Nanobody design against a TACK group MoaD family protein

Target, a MoaD family protein from the TACK group: MKVKVEYIGHIRNVIGSVKEEEVEIRDNSSIADLLMFLSEKYGEPFKNAIYEKKGTDVKSNYIVTVNGYLLNQLKGIETKLKNGDHVVLLPIVSGG

Starting nanobody, numbered sequentially along its chain: QLQLQESGPGLVKPSETLSLTCTVSGGSSSSGNYIYGWIRQPPGKGLEWIGHIDNNGNTNYNPSLENRVTISVDTSKNQFSLKLSSVTAADTAVYYCARLDVYPGTPHISEYRGQGTLVTVSS

Computed backbone of the complex, before any changes:
Amino acid sequence: MKVKVEYIGHIRNVIGSVKEEEVEIRDNSSIADLLMFLSEKYGEPFKNAIYEKKGTDVKSNYIVTVNGYLLNQLKGIETKLKNGDHVVLLPIVSGG
Amino acid sequence: QLQLQESGPGLVKPSETLSLTCTVSGGSSSSGNYIYGWIRQPPGKGLEWIGHIDNNGNTNYNPSLENRVTISVDTSKNQFSLKLSSVTAADTAVYYCARLDVYPGTPHISEYRGQGTLVTVSS
Repeated sequence: MKVKVEYIGHIRNVIGSVKEEEVEIRDNSSIADLLMFLSEKYGEPFKNAIYEKKGTDVKSNYIVTVNGYLLNQLKGIETKLKNGDHVVLLPIVSGG
Repeated sequence: QLQLQESGPGLVKPSETLSLTCTVSGGSSSSGNYIYGWIRQPPGKGLEWIGHIDNNGNTNYNPSLENRVTISVDTSKNQFSLKLSSVTAADTAVYYCARLDVYPGTPHISEYRGQGTLVTVSS
């Protein structure tokens, strides 16, 4: 399936100033699966930007939406994606 | 249209609790989905996220501050607040309140931020 990922804010600096991209992932993938896929695509800079240093918890300053819904209005990081979904990744702020 | 205004004491003594209120006024938003947040900028430094609270009351705090931070909402007054306990000089900063609106069915996000208020921690 294909999903669109939009990047807002300083995360763009980590991934080469990409504003949005279409990502092909396996059917029944979750947000967790998508972030893992992007982490492999962009490497340590992406992982360090989005995950807490311990484990695979998304940093608490990141807002993630799926089709305009906040993750906490869905099933969190385990939210299943569908073909054509639009995911937004937004850090609330970045230091300096 | 939608406006945010910080209010509270500009001077706080060390070891006391910093308490700020943000009043949300003006305009209308068609979004039923939003978060309220607090951000600060210490003198000569970058912006630091403090935490946020969603419209269901779920909080999410900066791990470096989480044991000292409480964010709450008073919907009857269109206000939300920050309490930061046990302050030191390192907590001197310009404090901003913020709101992010999301819109079901679109990727659009609207961001609103107050003008900021300086809080100095000093004896």

All structures here, and every gain, loss or tie in binding, are computed estimates rather than measurements.

1. N58D+P104N changed the binder's N58 in CDR2, which grazed target N72, and its P104 in CDR3, which rested against target Y69. This mutant was predicted to bind more loosely than the starting design, which remained the running best. It docked differently, with D58 against target S94, and N104 touching target D57 and I77 and hydrogen bonding to the backbone of target V58. Losing the rigid proline may have altered the loop, though the pair did not isolate that effect.

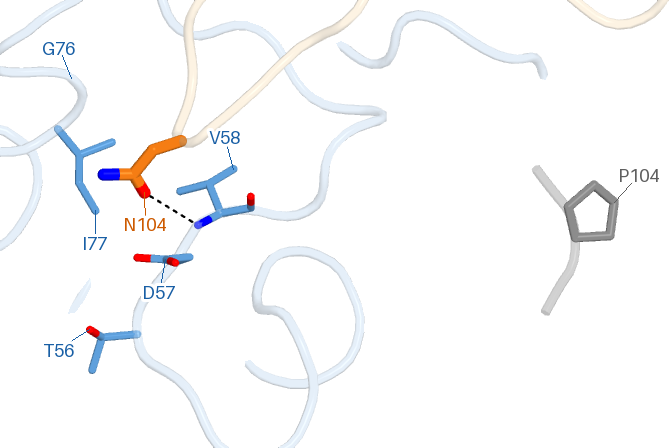
P104N near target D57, V58 and I77, with the earlier binder laid onto the new pose, the old side chain gray, the new one orange and target residues blue. The close-ups each come from a single predicted structure, whose polar contacts are dashed; the discussion ignores those that don't recur across predictions.

2. G105Y+I109V replaced two CDR3 residues: G105, which made a backbone-to-backbone hydrogen bond with target N67, and I109, which lay against target L90. Versus the running best, predicted binding was far worse. No reliable pose emerged. Tyrosine may not suit a backbone shape that glycine adopts easily, and valine offers less nonpolar surface, so either could have contributed.

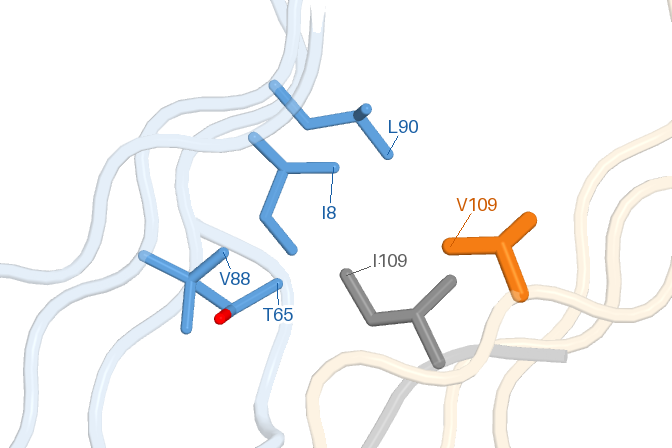
I109V with target I8, T65, V88 and L90.

3. N58Y+V102N changed N58, at the fringe of target N72, and CDR3's V102, which touched target G68 and L70. Relative to the running best, the modelled interaction was much weaker. The binder could not be placed with confidence. A polar amide would plausibly be a poor partner for target L70, but the tyrosine may share the blame.

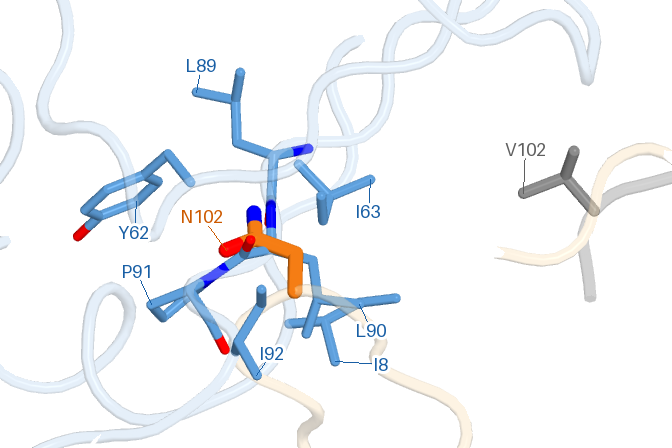
V102N, with the mutant laid onto the earlier design's pose, shown with target I63, L90 and I92.

4. N58L+I109V again altered the residue grazing target N72 and shortened the isoleucine on target L90. The mutant was expected to bind more loosely and was dropped. L58 settled against target N72, while V109 hardly reached target L90. The lost hydrophobic packing probably outweighed anything leucine added.

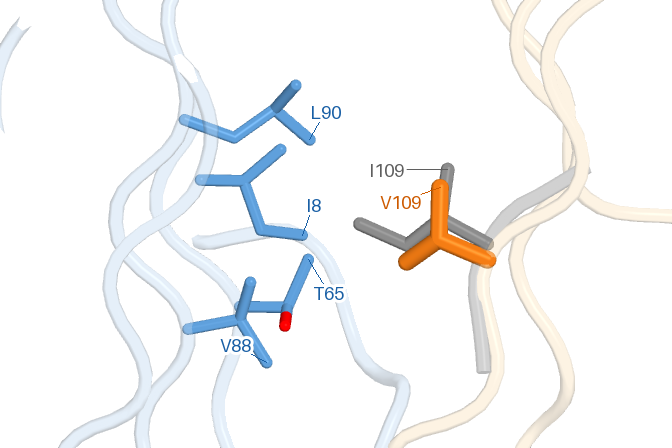
I109V beside target V88 and L90, with I8 and T65 also drawn.

5. L100I+E111I changed two CDR3 residues: L100, which contacted target L90, and E111, which had no consistent partner. Versus the running best, the pair was predicted to bind better, and both changes were carried forward. I100 kept the contact with target L90, and I111 joined it there. Replacing a charge with a hydrophobic side chain beside this strand leucine is the likeliest explanation, although neither change was tested alone.

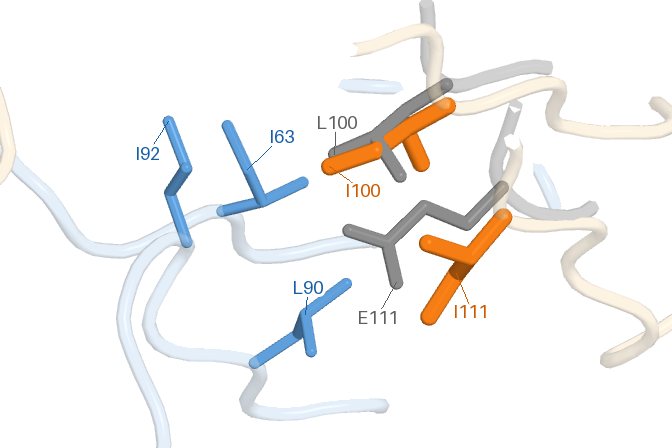
L100I+E111I with target I63, L90 and I92.

6. N58D, now alone, put a negative charge where asparagine had lightly touched target N72. The computed interaction was neither clearly stronger nor weaker than that of the running best, so the change was not kept. D58 made the same marginal contact. This suggests that P104N caused the loss in mutant 1, although the background differed.

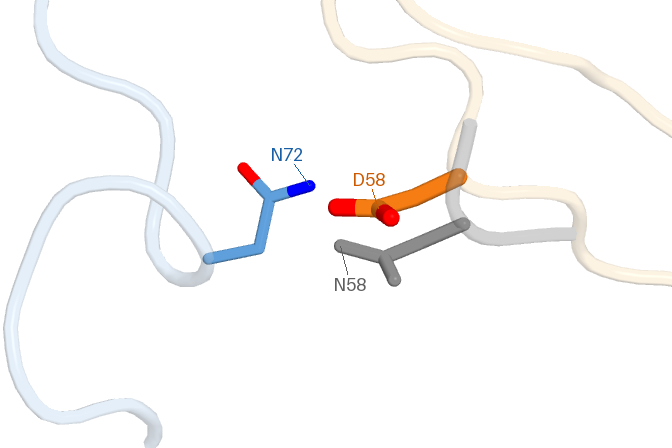
N58D with target N72.

7. I100N+T106I replaced I100, which sat on target L90, and CDR3's T106, whose backbone hydrogen bonded to that of target G68. On this binder, the pair gave far looser predicted binding. There was no trustworthy pose to inspect. Leucine and isoleucine had both served at position 100, so a polar residue there is a reasonable suspect, but T106I may also have disturbed the loop.

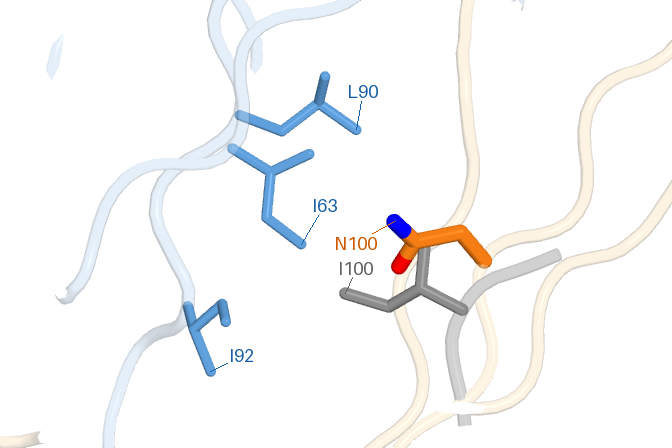
I100N with target I63, L90 and I92.

8. D54Y replaced a CDR2 aspartate that hydrogen bonded to N72, in a target helix. Versus the running best, it was modelled to bind better and was adopted. Y54 lay against target L70 and N72, and the binder's N60 gained a hydrogen bond to the backbone of target S60. The aromatic ring apparently earned more by covering this partly nonpolar surface than the aspartate had through its hydrogen bond.

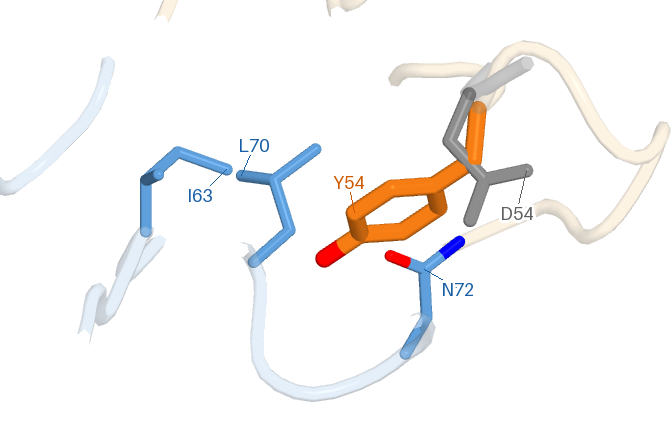
D54Y with target I63, L70 and N72.

9. P104R+T106N changed the proline on target Y69 and the threonine bonded through its backbone to target G68. Relative to the running best, predicted strength was about the same, and neither change was retained. R104 still touched target Y69, N106 made its backbone bond with target N67 instead, and the binder's Y54 lost contact with target N72. The loop seems to have found a roughly equivalent arrangement.

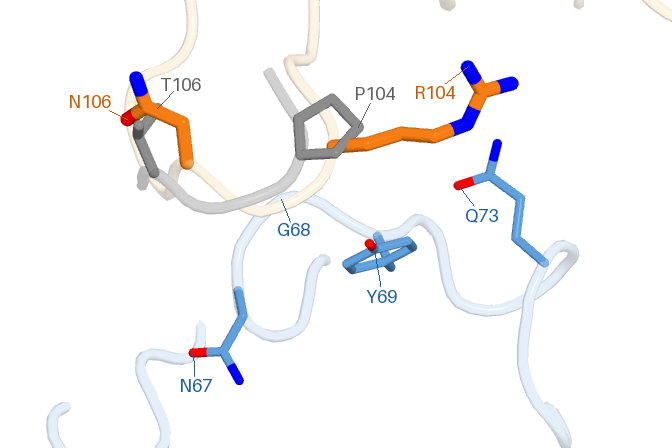
P104R+T106N with target N67, G68, Y69 and Q73.

10. V102H+P104F put aromatic rings in place of the valine touching target L70 and the proline touching target Y69. The mutant was predicted to hold the target far more loosely. Its placement was too uncertain to assign contacts. Crowding against the target loop is plausible, but cannot be pinned on either ring.

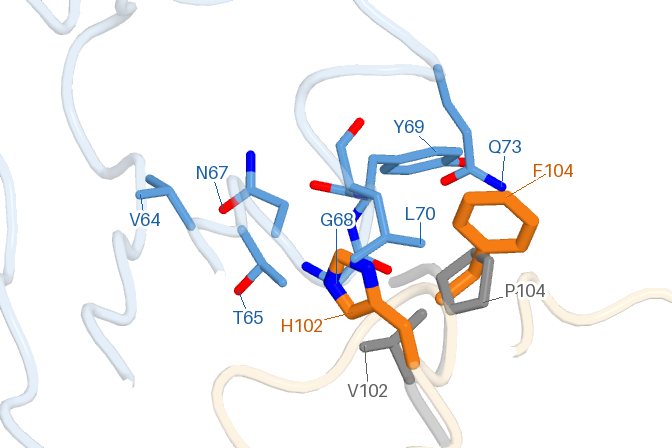
V102H+P104F, with the mutant laid onto the earlier design's pose, near target T65, Y69 and L70.

11. N55D+N58I changed two CDR2 asparagines: N55 skimmed target N72, while N58 by now had no stable contact. Versus the running best, computed binding was better, and both changes were carried forward. D55 had no lasting partner, but I58 rested on target N72. Elsewhere, the binder's Y54 reached target I63 and its V102 reached target T65. A closer overall fit may explain the gain, with I58 the more obvious contributor, though an indirect effect of D55 remains possible.

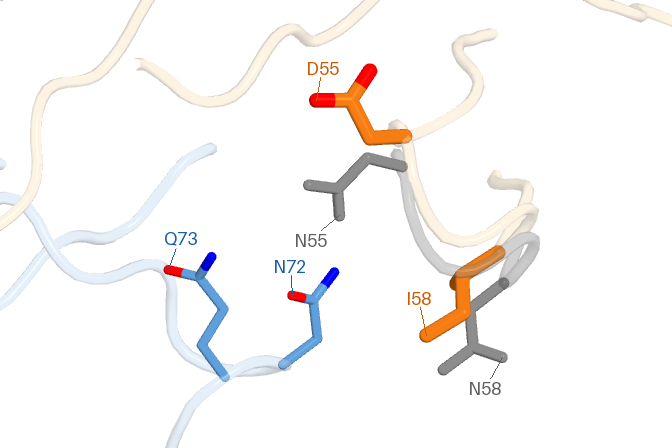
N55D+N58I with target N72 and Q73.

12. Y103H exchanged a CDR3 tyrosine that only brushed target N67 and G68. The modelled interaction was about as strong as that of the running best, which was retained. H103 brushed the same residues, suggesting that this side chain contributed little to the interface.

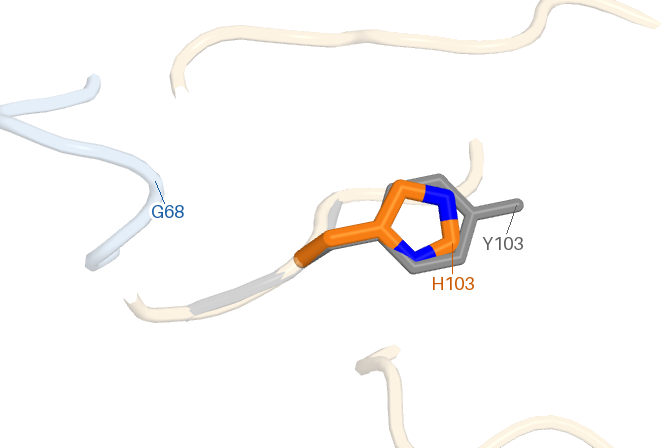
Y103H with target G68.

13. P104L replaced only the proline lying against target Y69. This binder was expected to bind more loosely, so proline stayed. L104 still met target Y69, but the binder's V102 shifted from target L70 to G68, and its N33 picked up target L70. Leucine may have repositioned the loop unfavorably. Proline was not indispensable, however, since arginine had been tolerated alongside T106N.

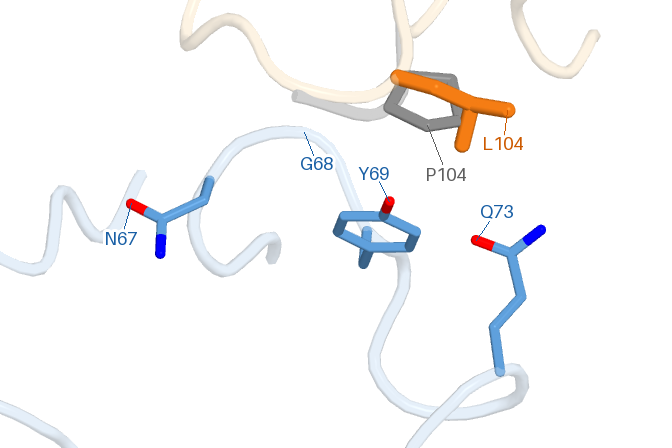
P104L with target N67, G68, Y69 and Q73.

14. G105V+I111V changed the glycine bonded to the backbone of target N67 and the isoleucine on target L90. Versus the running best, the mutant was predicted to bind far worse. V105 had no steady partner, and V111 scarcely reached target L90. The binder's T106 lost its backbone bond to target G68, its P107 left target H86, and its V102 traded target T65 for G68. Such widespread loss suggests that a branched residue at 105 distorted the loop, although the shorter side chain at 111 may also have mattered.

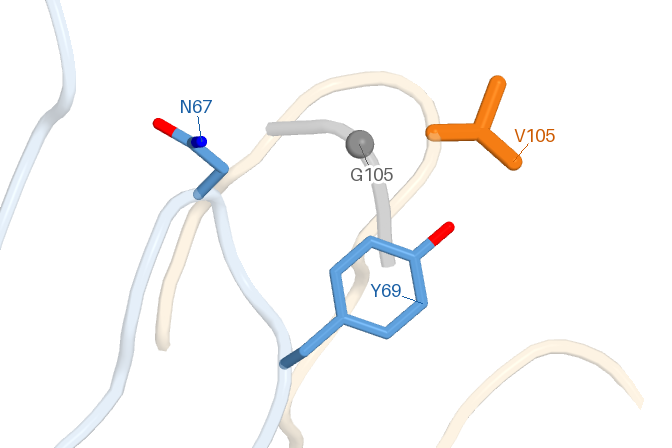
G105V with target N67 and Y69.

15. Y103H+I111K changed the tyrosine skimming target N67 and G68 and the isoleucine against target L90. Relative to the running best, the computed interaction was weaker. H103 remained peripheral and K111 touched target I8 and L90, but the binder's N60 lost its bond to target S60 and its I100 lost contact with target I92. Since Y103H alone was neutral, lysine was the likely cause, perhaps because its charge suited this hydrophobic patch poorly.

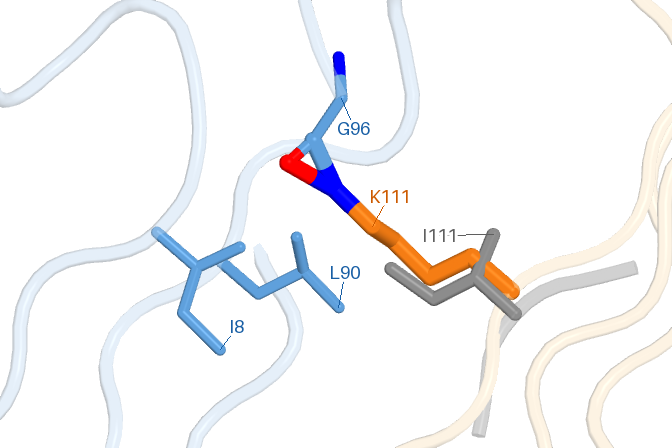
I111K with target I8, L90 and G96.

16. H52T+V102L shrank the CDR2 histidine spanning target I63 and I92 and enlarged the valine against target T65 and L70. Predicted binding was far looser, and the pair was discarded. T52 reached only target I92, while L102 kept both partners. The binder's I58, I100 and I109 lost contact with target N72, I92 and L90, respectively. A gap at 52, extra bulk at 102, or both may have unsettled the fit.

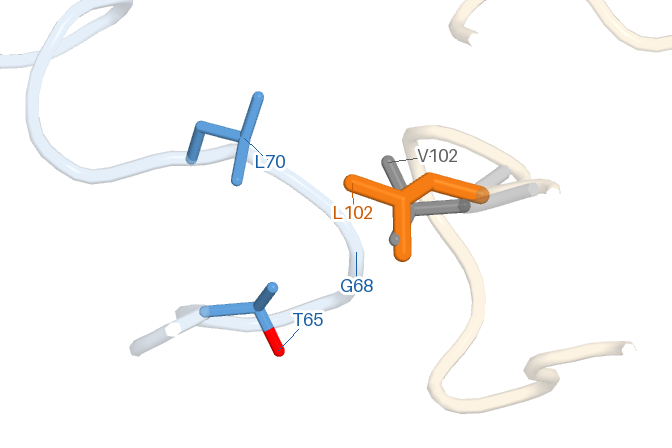
V102L with target T65, G68 and L70.

The best design overall was mutant 11, carrying D54Y+N55D+N58I+L100I+E111I. It had a confidently modelled interface and was predicted to bind far better than the starting nanobody.

Final sequence: QLQLQESGPGLVKPSETLSLTCTVSGGSSSSGNYIYGWIRQPPGKGLEWIGHIYDNGITNYNPSLENRVTISVDTSKNQFSLKLSSVTAADTAVYYCARIDVYPGTPHISIYRGQGTLVTVSS

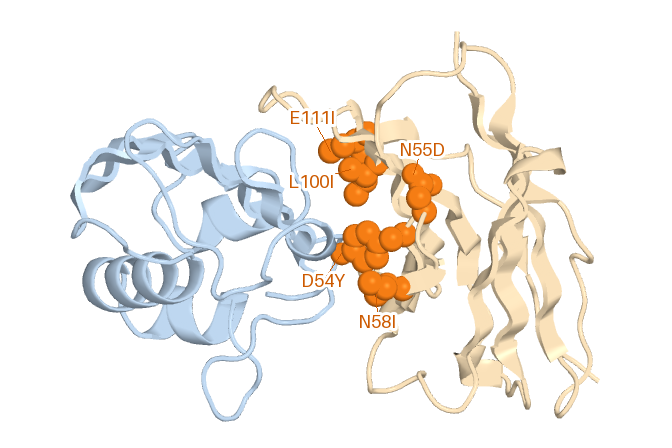
The whole final complex, with the target pale blue, the binder pale orange and side chains that differ from the start as orange spheres.

The predictions favor a binder that covers the target's hydrophobic strand surface with closely fitting nonpolar side chains. Isoleucines at binder positions 100, 109 and 111 surrounded target L90, with the first two also reaching target I92 and V88, respectively. In CDR2, they favor tyrosine at 54 over target I63, L70 and N72, the only gain traced to a single change. They also support isoleucine at 58 against target N72, adopted together with D55, and keeping H52 across target I63 and I92.

Along the target loop from N67 to L70, the models favor a compact V102, proline at 104, and the backbone hydrogen bonds of G105 and T106. Binder position 103 tolerated histidine. The binder's N33 and N60 supplied further hydrogen bonds, and its I35, P107 and framework residues I39, L47 and W49 added packing, but none of these was varied.

The clearest changes to avoid, on these predictions, are leucine at 104 and lysine at 111. Shortening 109 or 111 to valine, making 100 polar, shrinking H52, and replacing V102 or G105 all accompanied predicted losses too, but only in paired changes, so their individual costs remain uncertain.